Biochemist: The target is a SAM-dependent methyltransferase from Cytophaga: MSSNTDPLGTAIIDYLNQTNDPIITVESNLTEPDEIPVRYLFRNKSEMPEKELFALSKAEGRILDVGAGAGAHARILQDENKLVVALDNSAKCCEAMKKQGIKHVVCEDFFTYSDNEKFDTIFLFMNGFGIAGTIDNLEPFLIKCKSLLKPNGKIIGESADIIYLFEEEDGSVNININGKYHGEILYQMSYRNELSGWFPWLYVSVDILTDIAEKAGLKQVDLYEGMDSDYVICLQNQG

The starting nanobody, numbered sequentially, is: QVQLQESGGGLVQPGGSLRLSCAASGTSFFIFNAGWYRQAPGKERELVASIILLGFTKYAESVEGRFTISRDNVKNTLYLQMNSLKPEDTAMYYCRDGSFDSWGQGTQVTVSS

Backbone model:
Amino acid sequence: MSSNTDPLGTAIIDYLNQTNDPIITVESNLTEPDEIPVRYLFRNKSEMPEKELFALSKAEGRILDVGAGAGAHARILQDENKLVVALDNSAKCCEAMKKQGIKHVVCEDFFTYSDNEKFDTIFLFMNGFGIAGTIDNLEPFLIKCKSLLKPNGKIIGESADIIYLFEEEDGSVNININGKYHGEILYQMSYRNELSGWFPWLYVSVDILTDIAEKAGLKQVDLYEGMDSDYVICLQNQG
Amino acid sequence: QVQLQESGGGLVQPGGSLRLSCAASGTSFFIFNAGWYRQAPGKERELVASIILLGFTKYAESVEGRFTISRDNVKNTLYLQMNSLKPEDTAMYYCRDGSFDSWGQGTQVTVSS
């Protein structure tokens, strides 16, 4: 049996082929397993939460959607006549986006992707700062984002602060002091008999993100704070 | 628009258990941010438990260790398992879909000695 490798992409393709009503299981090092119904990844604008509508409202110029997945956001942007490049490293996600008529799909790893034509907007939807994986990689990740931005271009991205998961009943905070930031999570996705393997995903507080962003030459110019420690931040390229 | 319907409330002795359910209709999404809130007479509505992101839970300190929030995305149902109930837990309990800021009509929980 091959060890496989892209349960999210397989589930997305199954959904498009109307094979079933796929559900992805997500495990983490901190939580009980949770489920993502794949139909959510195909949601339309009226089905999106306020934070995503805030993010979409900030779209300007030439747009890069990083980790575009099934293409829910890229599809909306394209339907509104925006110039969007949908980037994902999953061949199956990219196939799904092309089948849905998304015009500019790039199937590449973000860290190796380059484009001579820079972007006015880079989107990081659905906790997309998590692509950095670890706090130590956040600055290099932001520098990579900046290298793809025009002067005054913006990153519009989502994350959350999960510090409350480490609070004890007496009010103390039990943070791992082994050099790891508490927002560094390990996830594994599964679908049918495919496993992604464990991969890192970063959740980062606004304060830490803005401090590191300033070192990379990016300034916070807007912020939407959700009710559950989640947020969408706009970071502007300072040149 | 999401329509939410709670059930499972009732009268229970201190130390007892109840399981609340919240069924969603009009949309299928309890995916990211959902929760249970409660309001005792004369008090503000307060968070009891929530599930955010991909399975991260948050509990009010007064219920931690006794209550467990869960969801079943196939049935589109949010649950609250309430154990070791105390008179202080008496309240109207509401479910909420944080993505669309939708509330149920509530289910009464009464814990009387």

Structural biologist: All structures and binding outcomes here are computed, not measured.

Biochemist: Is predicted binding impaired by S99I in the binder's CDR3?

Structural biologist: Yes, severely. S99 only grazes the target's P49 and E50, and with isoleucine the binder cannot be placed reliably. A branched, nonpolar group may be a poor neighbor for that glutamate.

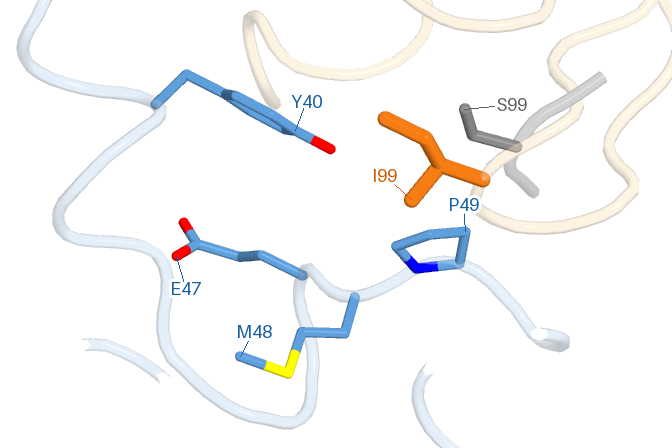
S99I beside target Y40, E47, M48 and P49, with the old side chain gray, the new one orange and target residues blue. Only one of the repeated predictions is pictured each time, with dashes for its possible hydrogen bonds; some don't hold up in repeat predictions, and the text doesn't count them.

Biochemist: What is the expected outcome of K58F, in CDR2?

Structural biologist: Likely far weaker binding than the baseline, still the starting design. K58 rests against target Y164, whereas the phenylalanine variant has no dependable binding mode. A rigid ring apparently cannot stand in for the long, flexible lysine.

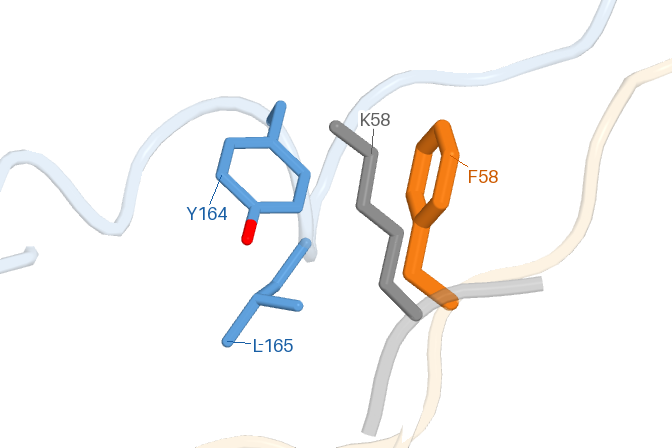
K58F with target Y164 and L165.

Biochemist: Does the neighboring T57I variant bind more tightly in the predictions?

Structural biologist: No, binding is essentially unchanged, so threonine stays. T57 brushes target L165, while isoleucine finds no consistent partner, and binder L53 loses target A160. The extra hydrophobic surface seems to go unused.

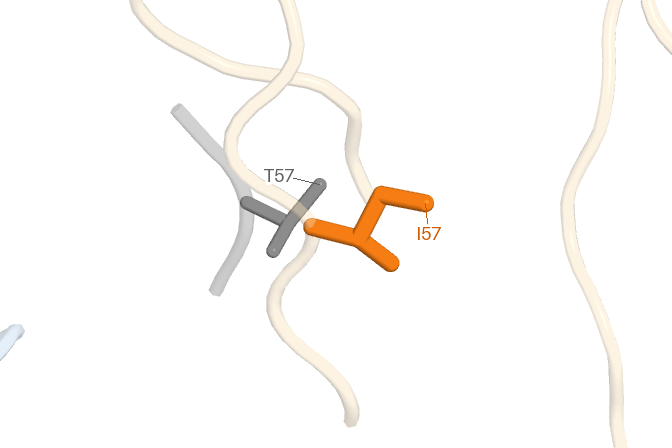
T57I, with no target residue close enough to draw.

Biochemist: Does F32N, in CDR1, harm predicted binding?

Structural biologist: Not at all; it's enhanced, and this becomes the baseline. The phenylalanine lies against target Y40 and M126, while asparagine just reaches P49. Binder I31 loses P37 and F100 loses E47, but S28 and F30 now meet target Y40, and F30 also meets I36. Removing the ring probably lets the loop settle more favorably.

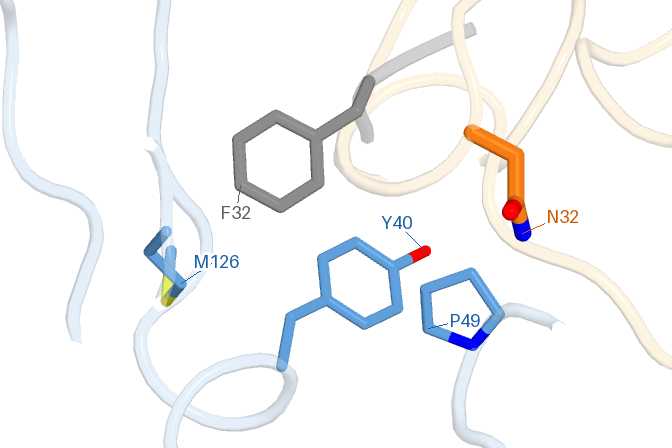
F32N with target Y40, P49 and M126.

Biochemist: What should we expect from I31Y on that baseline?

Structural biologist: Likely much poorer binding. I31 sits against target Y40, R43 and P49. Tyrosine keeps Y40, reaches K51 and M126, and hydrogen-bonds to E158. However, in CDR2, L54 loses target I36, F56 loses L30, and K58 loses a hydrogen bond to the Y164 backbone. The larger ring may shift the whole binder.

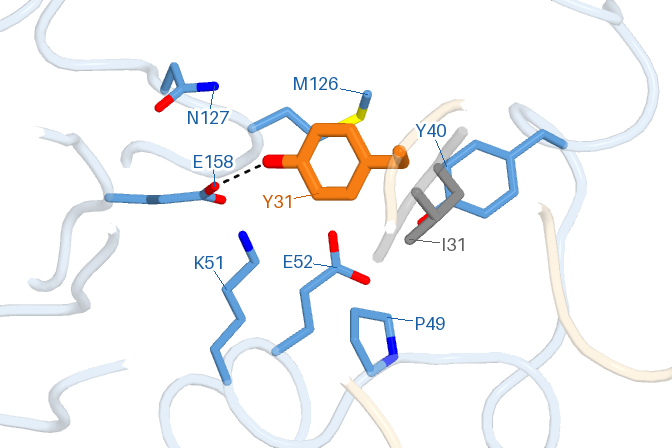
I31Y with nearby target residues, including Y40, K51, M126 and E158.

Biochemist: Is F100W, in CDR3, predicted to bind the target more tightly?

Structural biologist: Yes, and it is carried forward. Phenylalanine touches target M227, while tryptophan covers both G226 and M227. Glycine leaves the backbone accessible, which plausibly suits a broad, flat ring. The gain comes despite binder D101 now lying near the like-charged target E50.

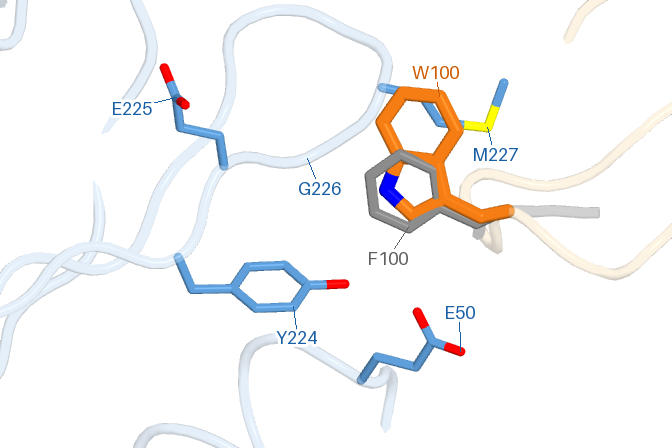
F100W with target E50, Y224, E225, G226 and M227.

Biochemist: With W100 in place, is predicted binding impaired by I31Y?

Structural biologist: Yes, heavily again. Tyrosine retains target Y40 and P49, gives up R43, adds K51, and hydrogen-bonds to E158 and the M126 backbone. Binder L53 loses A160, and E64 replaces E61 near the like-charged target E169. New hydrogen bonds apparently do not compensate for replacing the compact isoleucine.

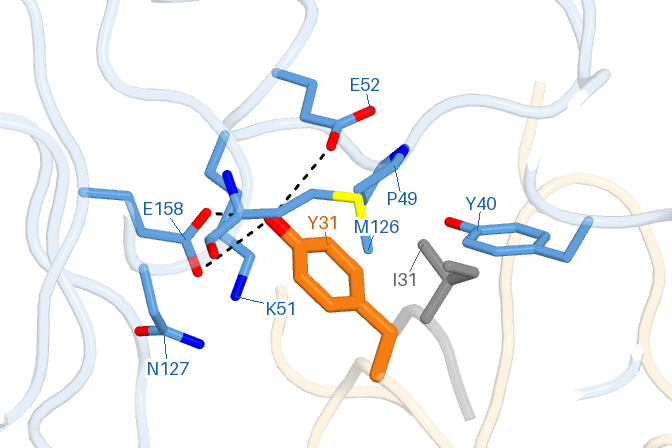
I31Y in the W100 background, with target residues including Y40, P49, M126 and E158.

Biochemist: What is the forecast for T57N, in CDR2?

Structural biologist: Likely far below the baseline. The faint contact with target L165 disappears, L53 loses target A160, and binder E61 leaves target E169. The first two losses also accompany the harmless T57I, so contacts explain little. Threonine and isoleucine both branch at the beta carbon, which may help hold the local backbone.

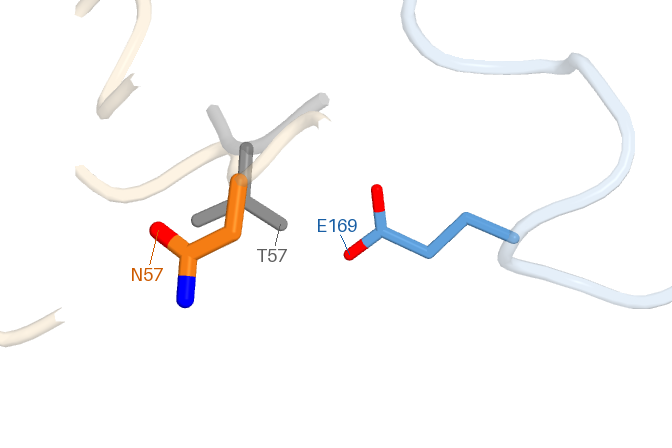
T57N with target E169.

Biochemist: Does R96K, in CDR3, give tighter modelled binding?

Structural biologist: No, it's about the same, and arginine stays. R96 leans on target M227 and forms a salt bridge with D228; lysine keeps only the M227 contact. The bridge seems dispensable, at least when a long, positive side chain remains.

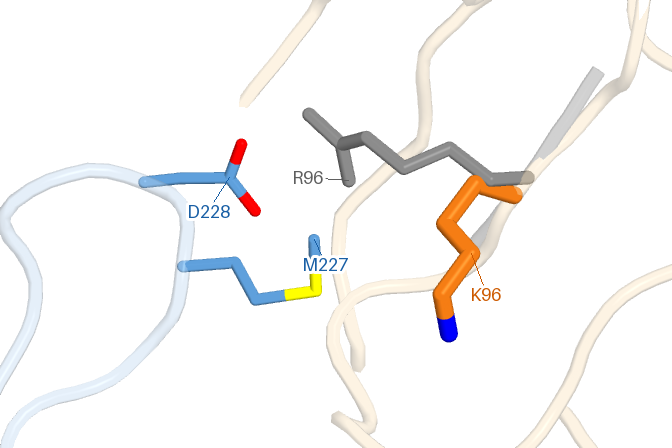
R96K with target M227 and D228.

Biochemist: Is binding expected to suffer with N32R, in CDR1?

Structural biologist: Yes, badly. Asparagine's contact with target P49 gives way to a hydrogen bond from arginine to Y40. Binder T27, I31 and W100 pick up other contacts, but F30 loses target I36, and I31 loses R43 and P49. Like the original phenylalanine, arginine may be too large for the loop's preferred arrangement.

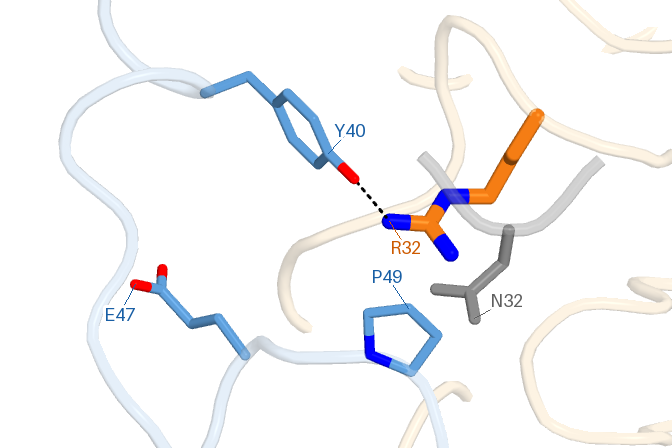
N32R with target Y40, E47 and P49.

Biochemist: How is G55K, in CDR2, expected to compare with the baseline?

Structural biologist: Likely improved, making it the new baseline. Glycine offers a backbone hydrogen bond to target D34. Lysine instead lies along P33 and D34 and hydrogen-bonds to the P33 backbone. Binder N33 and L54 gain hydrogen bonds to target D230 and T31, respectively, though L53 loses A160 and F56 loses I185. A positive charge plausibly suits this acidic stretch, although no salt bridge appears.

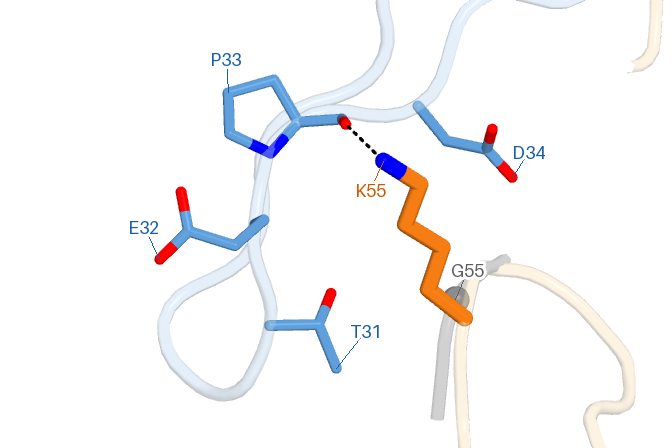
G55K with target T31, E32, P33 and D34.

Biochemist: Does the K58G variant bind more tightly in the model?

Structural biologist: No; predicted binding is far weaker. Glycine removes the side chain that rests on target Y164, and no reliable arrangement of the complex emerges. Together with K58F, this suggests that lysine's particular reach or charge matters.

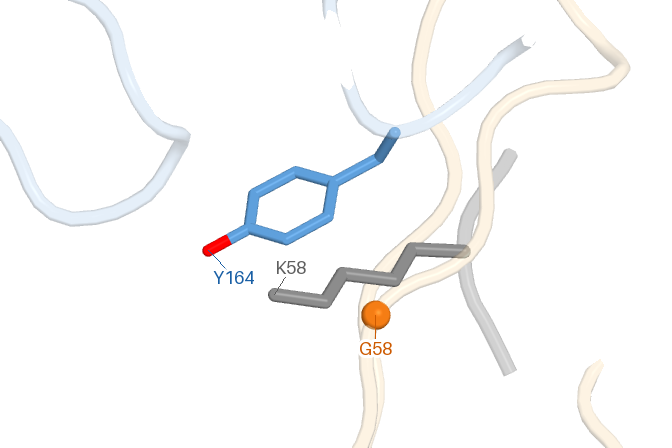
K58G with target Y164.

Biochemist: Is predicted binding impaired by F30Y, in CDR1?

Structural biologist: Yes, impaired. Both rings contact target I36 and Y40, so the contacts don't explain it. Perhaps the added hydroxyl is partly shielded from water without gaining a partner.

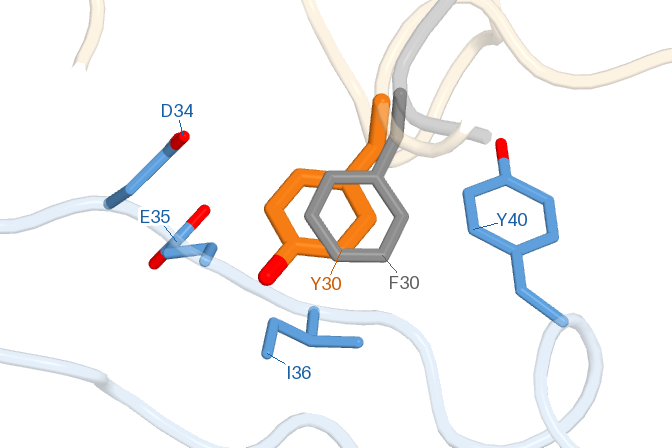
F30Y with target D34, E35, I36 and Y40.

Biochemist: And the expected outcome of S28P, in the same loop?

Structural biologist: Likely a large loss. Serine touches target Y40, while proline makes no lasting contact. Despite some new contacts elsewhere, binder K55 loses P33, F56 loses Y203, and V74 loses its backbone hydrogen bond to R39. Proline's constrained backbone may reshape CDR1 and tilt the binder.

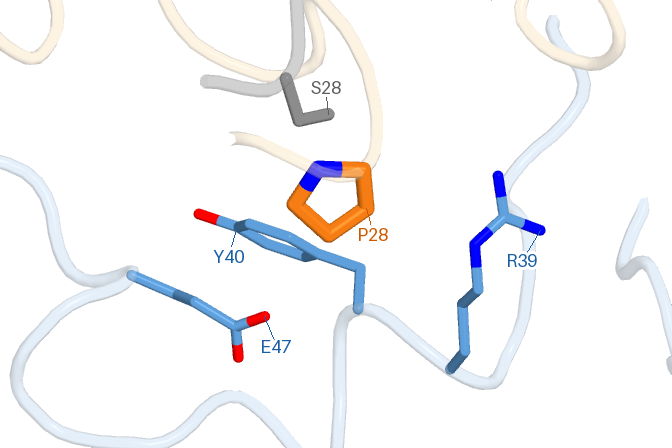
S28P with target R39, Y40 and E47, the old binder superimposed on the new pose.

Biochemist: Which design is best overall?

Structural biologist: F32N/G55K/F100W, with a confidently modelled interface and far better predicted binding than the start: QVQLQESGGGLVQPGGSLRLSCAASGTSFFINNAGWYRQAPGKERELVASIILLKFTKYAESVEGRFTISRDNVKNTLYLQMNSLKPEDTAMYYCRDGSWDSWGQGTQVTVSS

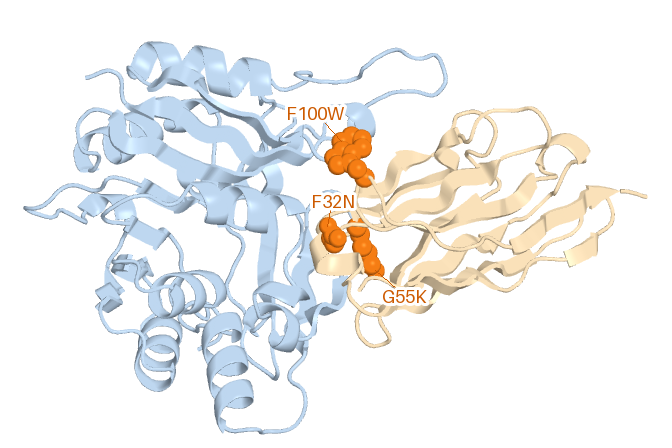
The final complex, with the target pale blue, the binder pale orange and the mutated side chains as orange spheres.

Biochemist: What does this target want from a binder?

Structural biologist: The predictions favor nonpolar F30 and compact I31 around target Y40, with small S28 and N32 alongside. In CDR2, hydrophobic L53, L54 and F56 cover target residues including I36, I162 and Y203, while lysines at 55 and 58 meet the P33 and D34 stretch and Y164. In CDR3, they favor a broad ring at 100 over target G226 and M227, arginine or lysine at 96, and serine at 99, which now hydrogen-bonds to E50. Binder N33, R71 and N73 add polar links to target aspartates, though their contribution is untested.

The predictions argue against proline at binder position 28, tyrosine at 30 or 31, bulk at 32, asparagine at 57, phenylalanine or glycine at 58, and isoleucine at 99. They also caution against adding a hydrogen bond at the expense of the surrounding fit.